Scientist: A glutamate sits in the target's acidic tail, just past a helix bearing two isoleucines. What does an antibody need to fit there? The target is an addiction module component from Agromyces: MGMTEDTAAGRVEIERWWPHLSIEAKHRLLAELDADLDAETVAEIESITGGAAPDRLTPAEQRFVITQIEAVD

The starting antibody Fv is: VH: EVQLVQSGAEVKKPGSSVKVSCKASGGIPSRLEISWVRQAPGQGLEWMGVILISLGWTNYAQKFQGRVTITADESTSTAYMELSSLRSEDTAVYYCARIHILSSEDSSWGQGTLVTVSS VL: NFMLTQPHSVSESPGKTVTISCTRSSGVTGPLIVQWYQQRPGSAPTTVIYENDKRPSGVPDRFSGSIDSSSNSASLTISGLKTEDEADYYCQSLLQSKLQTVFGGGTKLTVL

Folding the sequences together gives this model.
């Protein structure tokens, strides 16, 4: 509920939703990082954030994803 | 440091399959990624694919899609690469390596496994 | 198609400096982040530069790396050349959209 004004005005930070995606959604996203996100993945993001999801990843968000799958420390 | 030790050399006939193992030891990160890279005699390095063991995620070079299968057994810290429908052109040294998608100081390479495909 | 282009060979005398280039093909999106590997005959490759300009522990500081984003290229520079530096050198980077690793064709360094 508290996301209404934020979702209407701005982009939700990828750090808030990426860790909570299902493994299946992560795999679909990893198949092509610069493609439009599929409807199933967008629906997961909207559920996690309470409304907002991007159409596709920015270059910076793509790099964030890569750092999350590569480094564990 | 992570150390990667591969299985021994193999001689195979055309049309068969080979499965090479790569055991990791030492300070292993929980999201260990293992790439497979081959090098034909006198040629350069050719990336075949990668597994991210904790995610169960694999990604293959298009050239090998459909012939290569990369798997892992997390309990033994061992990755495997299986290449099917072998041809003489598949004669090469096969390396496993920690070639991070972006990179890290901890990159390391196995000793290589010679696979010879001959009739 | 994503390619990394290296010169086939370079040569230089002991004590001198050599630079090996690595140029990424045009039309590829994402930052250029390059690793460099040294491979001596009969041996597995070893990392000499990672993340463009960083050296792993044990790699001497005469090995350095740089990147030129405007020319879409990276360089490995080896100063104070020693005969043991004679080896093949590969650059490596990422096709970010497909998360695929790409190697350059390799450069044979001759020290003489």
């Amino acid at each position: 509920m508290g996301m209404t004004e934020d979702t209407a005005a701005g982009r939700v930070e990828i750090e808030r939703w990426w860790p909570h995606l299902s493994i299946e959604a992560k795999h679909r996203l990893l198949a092509e990082l610069d493609a439009d996100l599929d409807a199933e993945t967008v629906a997961e993001i909207e559920s996690i954030t309470g409304g907002a999801a991007p159409d596709r990843l920015t270059p910076a968000e793509q790099r964030f994803v890569i750092t999350q799958i590569e480094a564990v420390d | 440091e992570v150390q990667l030790v591969q299985s021994g050399a193999e001689v195979k006939k055309p049309g068969s399959s080979v499965k090479v193992s790569c055991k990791a030891s030492g300070g292993i990160p929980s999201r260990l990624e293992i790439s497979w890279v081959r090098q034909a005699p006198g040629q350069g390095l050719e990336w075949m694919g990668v597994i991210l063991i904790s995610l169960g995620w694999t990604n293959y070079a298009q050239k090998f899609q459909g012939r290569v299968t990369i798997t892992a057994d997390e309990s033994t810290s061992t990755a495997y690469m299986e290449l099917s429908s072998l041809r003489s052109e598949d004669t090469a040294v096969y390396y496993c390596a920690r070639i991070h998608i972006l990179s890290s100081e901890d990159s390391s390479w196995g000793q290589g496994t010679l696979v010879t495909v001959s009739s | 198609n994503f390619m990394l282009t290296q010169p086939h060979s370079v040569s230089e005398s002991p004590g001198k400096t050599v630079t090996i280039s690595c140029t990424r093909s045009s039309g590829v999106t994402g930052p250029l982040i390059v690793q460099w590997y040294q491979q001596r005959p009969g041996s597995a490759p070893t990392t000499v530069i990672y993340e463009n300009d960083k050296r792993p522990s044990g790699v001497p500081d005469r090995f350095s790396g740089s990147i030129d984003s405007s020319s879409n290229s990276a360089s490995l520079t080896i100063s104070g050349l020693k005969t043991e530096d004679e080896a093949d050198y590969y650059c490596q980077s990422l096709l970010q959209s497909k998360l695929q690793t790409v190697f350059g064709g390799g450069t044979k360094l001759t020290v003489l």

Colleague: We can compare mutants, each against the template, meaning the best design so far. All structures and binding effects here are computed, and none has been checked by experiment. Numbering runs sequentially along each chain rather than following an antibody scheme.

Scientist: What happens with heavy-chain tryptophan 57 to leucine?

Colleague: This CDR-H2 tryptophan rests against the target's helical His27 and Leu30. With leucine, the modelled interaction gets much weaker, and the mutant cannot be placed reliably on the target. A smaller, branched side chain probably fails to cover the surface that the flat ring covers.

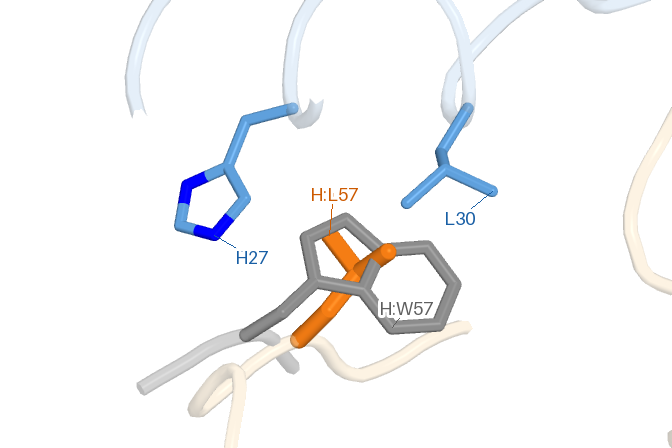
Heavy-chain tryptophan 57 to leucine, with the old side chain gray, the new one orange and target His27 and Leu30 blue. Each close-up shows one of several predicted models, with close polar atoms joined by dashes; the discussion ignores those that don't recur across predictions.

Scientist: And heavy-chain tryptophan 57 to phenylalanine?

Colleague: That replaces the same ring over target His27 and Leu30, and the modelled interaction holds about steady. Phenylalanine keeps both contacts and adds target Ala31, while light-chain Gln96 gains contacts with target Pro59 and Gln62. A single aromatic ring seems sufficient, but the starting design remains the template.

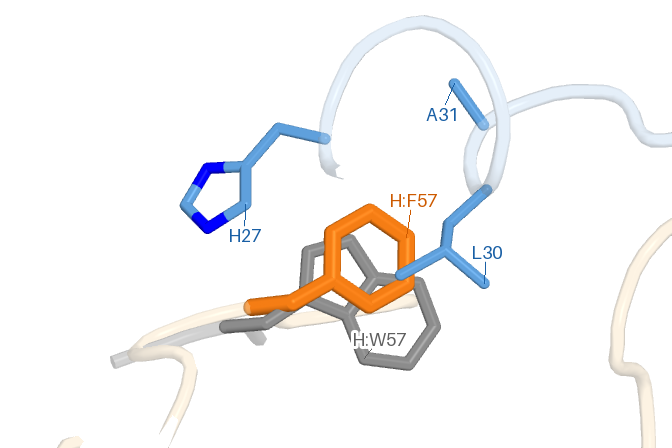
Heavy-chain tryptophan 57 to phenylalanine, beside target His27, Leu30 and Ala31.

Scientist: How about heavy-chain leucine 52 to lysine with light-chain isoleucine 33 to valine?

Colleague: The leucine lies against target Ile69, and the isoleucine only grazes target Arg63. Predicted strength is about the same, so neither mutation is kept. The antibody sits differently, though: the lysine meets target Ala43 and hydrogen-bonds to Ser47, while the valine touches target His20. Similar outcomes can conceal different interfaces.

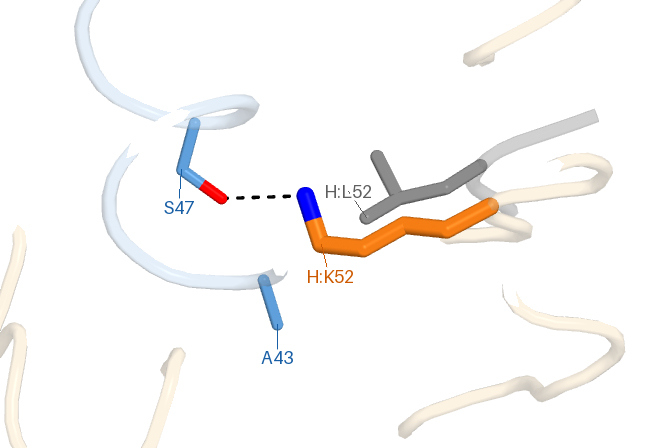
Heavy-chain leucine 52 to lysine near target Ala43 and Ser47, with the old binder laid onto the new pose.

Scientist: What does heavy-chain leucine 55 to glutamate do?

Colleague: The leucine's backbone hydrogen-bonds to target His27, and its side chain leans on target Ile69. The modelled interaction weakens, with no dependable pose for the mutant. A likely reason is the cost of pulling a charged group out of water to face a hydrophobic side chain.

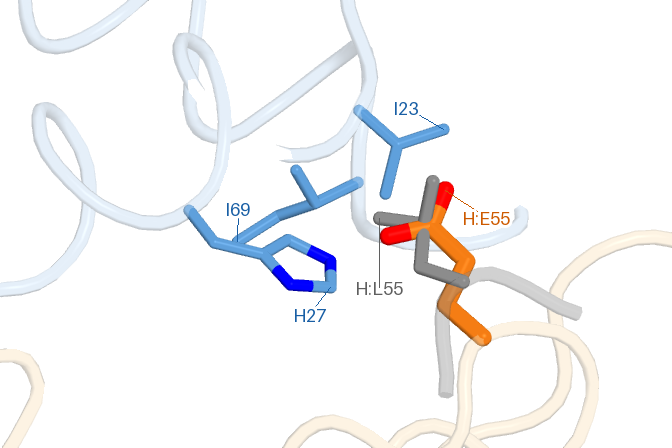
Heavy-chain leucine 55 to glutamate, with target Ile23, His27 and Ile69.

Scientist: Suppose heavy-chain tryptophan 57 to phenylalanine comes with heavy-chain isoleucine 101 to leucine.

Colleague: The tryptophan covers target His27 and Leu30. The isoleucine, in CDR-H3, touches target Ile66 and Ile69, and its backbone hydrogen-bonds to Glu70, the tail glutamate you mention. The modelled interaction gets stronger, and this mutant becomes the template.

Both replacements keep those contacts, with phenylalanine adding target Ala31 and leucine now lying against Glu70. Heavy-chain His100 and Leu102 lose their packing against that glutamate, but Leu102 reaches target Arg63, and heavy-chain Arg31 settles against target Gln68 and Ile69. Since phenylalanine alone changes little, leucine's different branching probably helps, at least in this pairing.

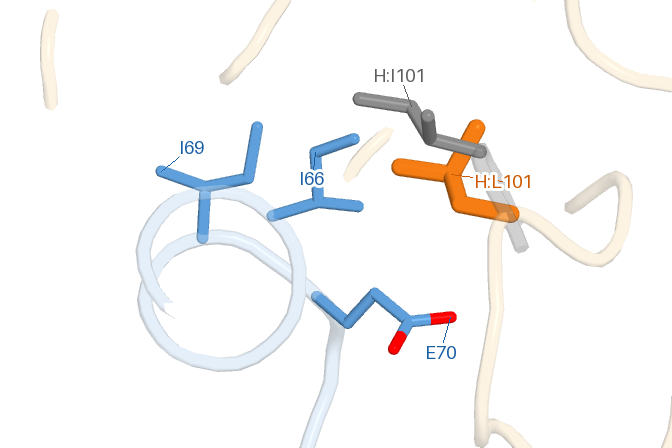
Heavy-chain isoleucine 101 to leucine, beside target Ile66, Ile69 and Glu70.

Scientist: What about heavy-chain serine 104 to tyrosine?

Colleague: This serine hydrogen-bonds to target Glu70 through both backbone and side chain. The mutant's modelled interaction is far weaker. Tyrosine only brushes Glu70, and heavy-chain Leu102 loses target Arg63, although heavy-chain Arg31 gains target Val72. The bulky ring presumably cannot fit where the small serine makes its bonds.

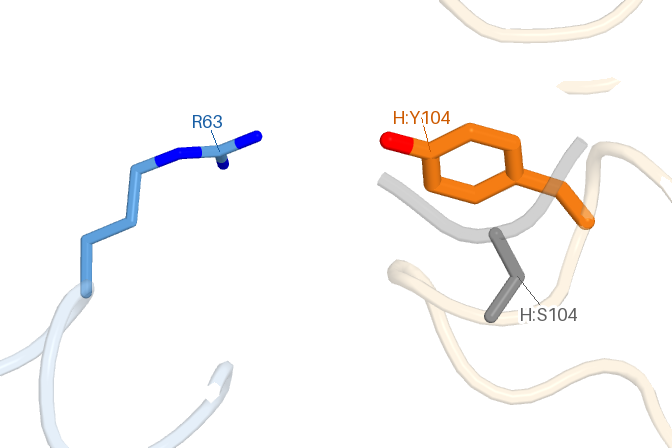
Heavy-chain serine 104 to tyrosine, with target Arg63 and the old binder laid onto the new pose.

Scientist: And heavy-chain arginine 31 to asparagine?

Colleague: In CDR-H1, the arginine hydrogen-bonds to the target backbone at Gln68 and Glu70 and rests on Gln68 and Ile69. Little changes in predicted strength, so arginine stays. Asparagine retains the Gln68 bond and makes a backbone-to-backbone bond with target Ala71, which may offset the lost contacts.

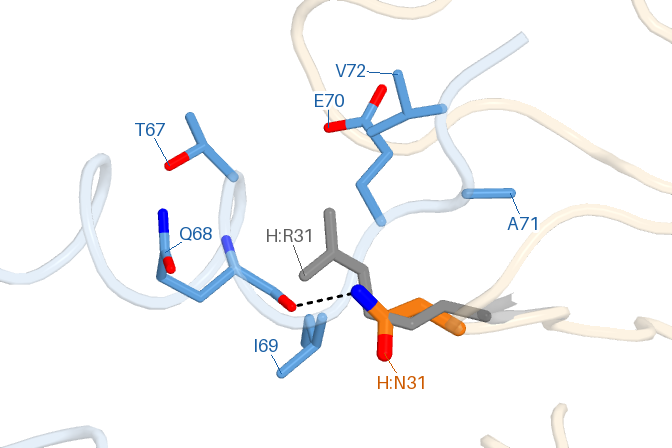
Heavy-chain arginine 31 to asparagine, along target Thr67 through Val72.

Scientist: How does light-chain serine 97 to aspartate fare?

Colleague: This CDR-L3 serine pairs its backbone with that of target Leu33 and sits against target Asp34. The modelled interaction becomes much weaker, and no trustworthy pose emerges. Repulsion is a plausible cause, since the mutation brings an acid to a target loop carrying Glu32 and Asp34.

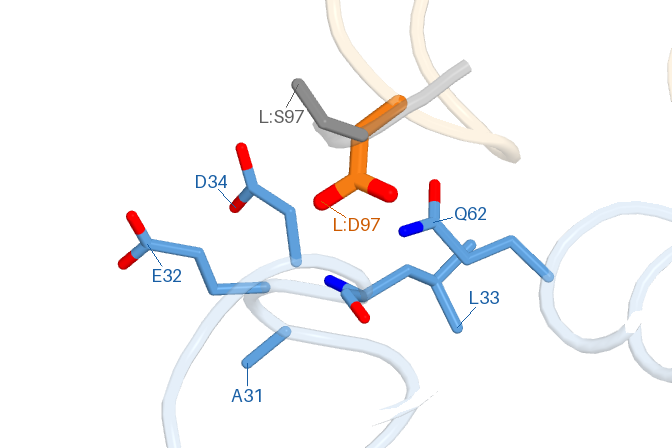
Light-chain serine 97 to aspartate near target Glu32, Leu33 and Asp34, with the mutant laid onto the template's pose.

Scientist: What follows from heavy-chain glutamate 105 to asparagine?

Colleague: The glutamate makes only glancing contact with target Asp73. The modelled interaction is essentially unchanged, and the template stands. Asparagine just skims target Ala71, so this position seems to contribute little with either residue.

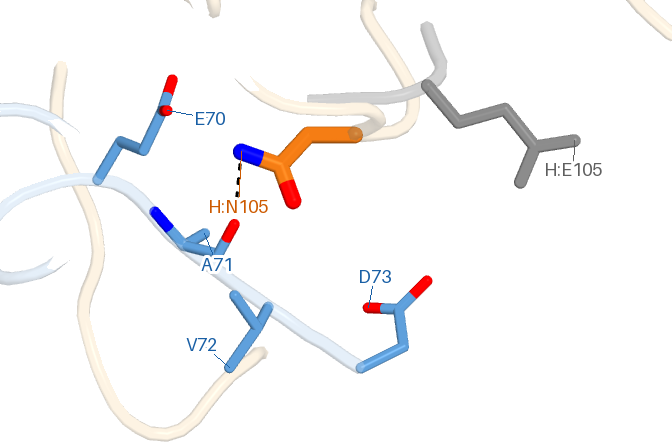
Heavy-chain glutamate 105 to asparagine, near target Glu70 through Asp73.

Scientist: Take heavy-chain serine 104 to glycine together with light-chain glutamine 96 to histidine.

Colleague: The serine holds target Glu70. The glutamine hydrogen-bonds to target Gln62 and the Pro59 backbone, and lies along Gln62, Arg63 and Ile66. Together the mutations weaken the modelled interaction. Glycine hardly reaches Glu70, and histidine keeps only Ile66. Both positions lose hydrogen bonds, so either could be responsible.

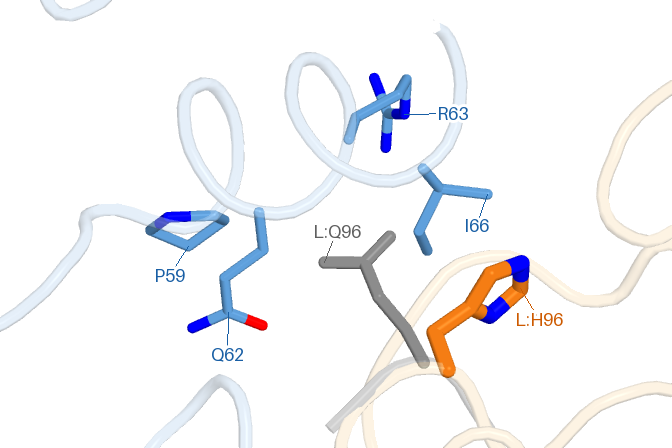
Light-chain glutamine 96 to histidine, with target Pro59, Gln62, Arg63 and Ile66.

Scientist: What about heavy-chain glutamate 33 to asparagine?

Colleague: The glutamate hydrogen-bonds to the backbone of target Ala71. Here the modelled interaction strengthens, and the mutation joins the template. Asparagine bonds to the backbone of target Ile69 instead, while heavy-chain Arg31 loses its bond to the target's Glu70 backbone. In the starting design, heavy-chain Glu33 lies close to target Glu70, so the gain may come from removing a repelling charge while keeping a polar contact.

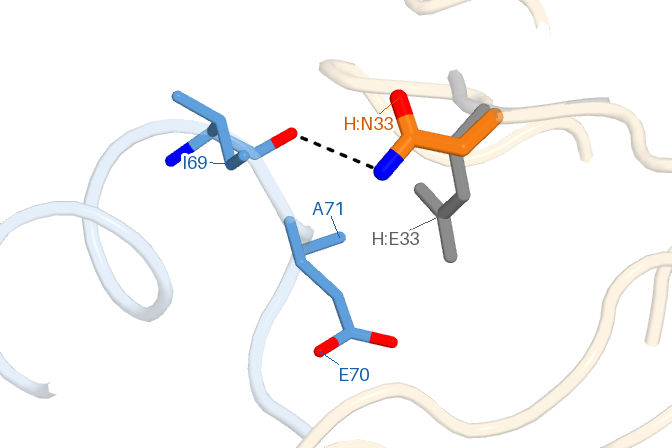
Heavy-chain glutamate 33 to asparagine, beside target Ile69, Glu70 and Ala71.

Scientist: And heavy-chain aspartate 106 to leucine?

Colleague: The aspartate has no persistent target contact in the template. Leucine gives a stronger modelled interaction and is carried forward, although it has no such contact either. Packing against target Glu70 passes from heavy-chain Leu101 to Leu102, and light-chain Gln96 loses its bond to target Gln62 and its contact with Ile66.

These shifts do not clearly explain the gain. Shedding negative charge near the acidic tail might, since the aspartate is near target Asp73 in the starting design.

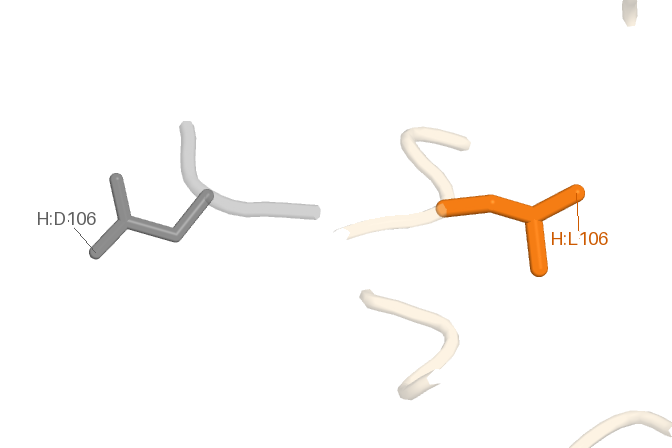
Heavy-chain aspartate 106 to leucine, with the old binder laid onto the new pose and no target residue close enough to draw.

Scientist: What does heavy-chain leucine 101 to tyrosine do?

Colleague: The leucine now touches target Ile69 and bonds through its backbone to Glu70. The modelled interaction stays about level, so leucine remains. Tyrosine preserves both contacts, while light-chain Gln96 and Leu99 pick up target Ile66 and Ile69, respectively. There is apparently room for a ring, without a clear benefit.

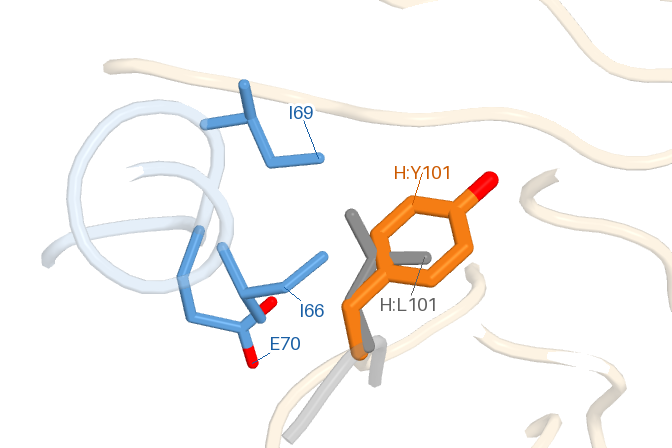
Heavy-chain leucine 101 to tyrosine, with target Ile66, Ile69 and Glu70.

Scientist: How about heavy-chain glycine 56 to alanine?

Colleague: The glycine scarcely meets target His27. The modelled interaction is about as strong with alanine, and the template keeps glycine. Contact with His27 stays marginal, and light-chain Gln96 regains target Ile66. The loop seems to tolerate the extra methyl group.

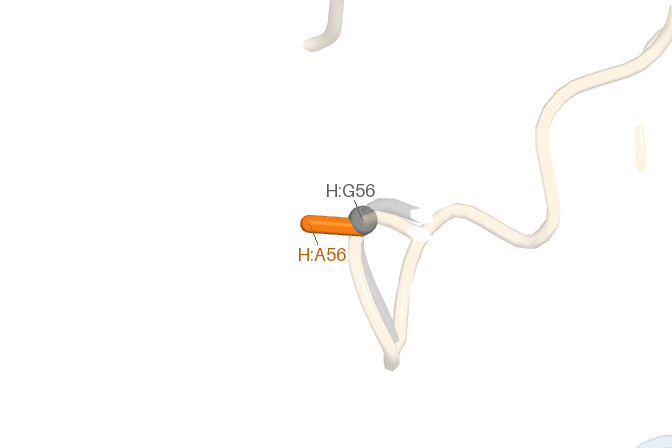
Heavy-chain glycine 56 to alanine, with no target residue close enough to draw.

Scientist: And heavy-chain isoleucine 28 to methionine with light-chain serine 97 to glutamate?

Colleague: The isoleucine grazes target Asp73, while the serine bonds to the target's Leu33 backbone and rests on Asp34. This pair makes the modelled interaction weaker. Methionine finds no lasting contact, though heavy-chain Pro29 gains target Ala71. Glutamate keeps the serine's contacts but puts its charge beside Asp34. Repulsion would agree with the aspartate mutant at this position, although methionine's share cannot be separated.

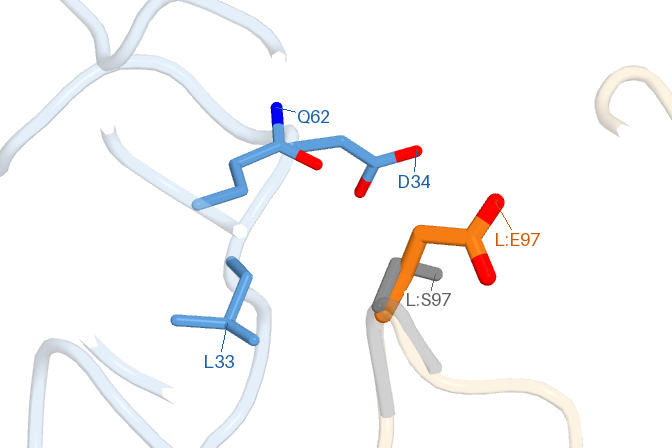
Light-chain serine 97 to glutamate, beside target Leu33, Asp34 and Gln62.

Scientist: What happens with heavy-chain arginine 31 to aspartate plus heavy-chain serine 104 to glycine?

Colleague: In this template the arginine lies against target Glu70, and the serine no longer has a stable target contact. Predicted strength hardly moves, and neither mutation is kept. Aspartate touches target Ala71, while glycine makes no consistent contact. Losing the serine may cost less once its Glu70 bonds are gone, though the paired mutation leaves that uncertain.

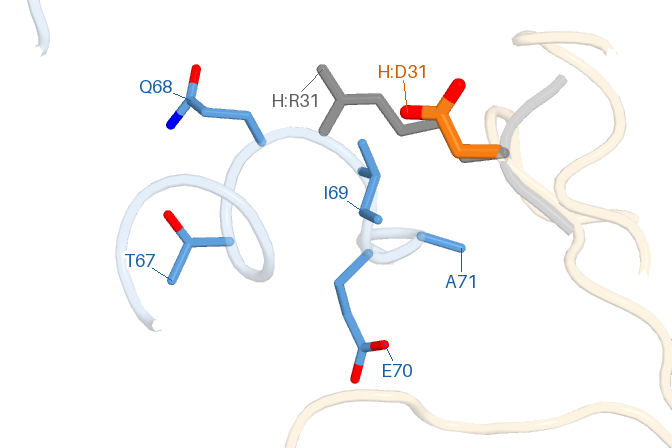
Heavy-chain arginine 31 to aspartate, along target Thr67 through Ala71.

Scientist: Which design comes out best overall?

Colleague: The template with four heavy-chain mutations: glutamate 33 to asparagine, tryptophan 57 to phenylalanine, isoleucine 101 to leucine and aspartate 106 to leucine. Its modelled interaction is much stronger than the starting design's, and its interface is predicted with confidence. Its sequence is: VH: EVQLVQSGAEVKKPGSSVKVSCKASGGIPSRLNISWVRQAPGQGLEWMGVILISLGFTNYAQKFQGRVTITADESTSTAYMELSSLRSEDTAVYYCARIHLLSSELSSWGQGTLVTVSS VL: NFMLTQPHSVSESPGKTVTISCTRSSGVTGPLIVQWYQQRPGSAPTTVIYENDKRPSGVPDRFSGSIDSSSNSASLTISGLKTEDEADYYCQSLLQSKLQTVFGGGTKLTVL

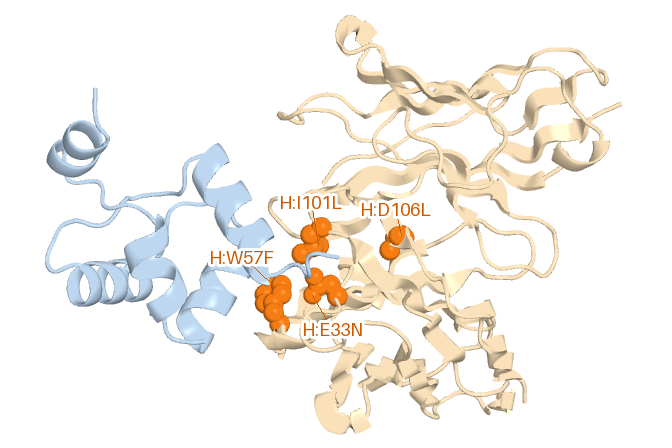
The whole final complex, with the target pale blue, the binder pale orange and side chains that differ from the start as orange spheres.

Scientist: So what does this target want from a binder?

Colleague: The predictions favor hydrophobic cover for its helices. That means an aromatic ring at heavy-chain 57 over target His27, Leu30 and Ala31, heavy-chain leucines 52, 55 and 101 around target Ile69, and heavy-chain Leu102 against target Ile66 and Thr67.

Around that patch, they favor neutral hydrogen-bonding groups. The backbones of heavy-chain Leu101 and Leu102 hold target Glu70, heavy-chain Asn33 bonds to the target's Ile69 backbone, and light-chain Ser97 pairs with target Leu33. The best design also meets acids with bases: heavy-chain Arg98 forms a salt bridge with target Asp73, and light-chain Lys98 rests on target Glu32.

They argue against acids at heavy-chain 33, 55 and 106 and light-chain 97, leucine at heavy-chain 57, and tyrosine at heavy-chain 104 where serine bonds to target Glu70. The cost of negative charge appears to depend on its location, since heavy-chain 31 and 105 accommodate it with little predicted change.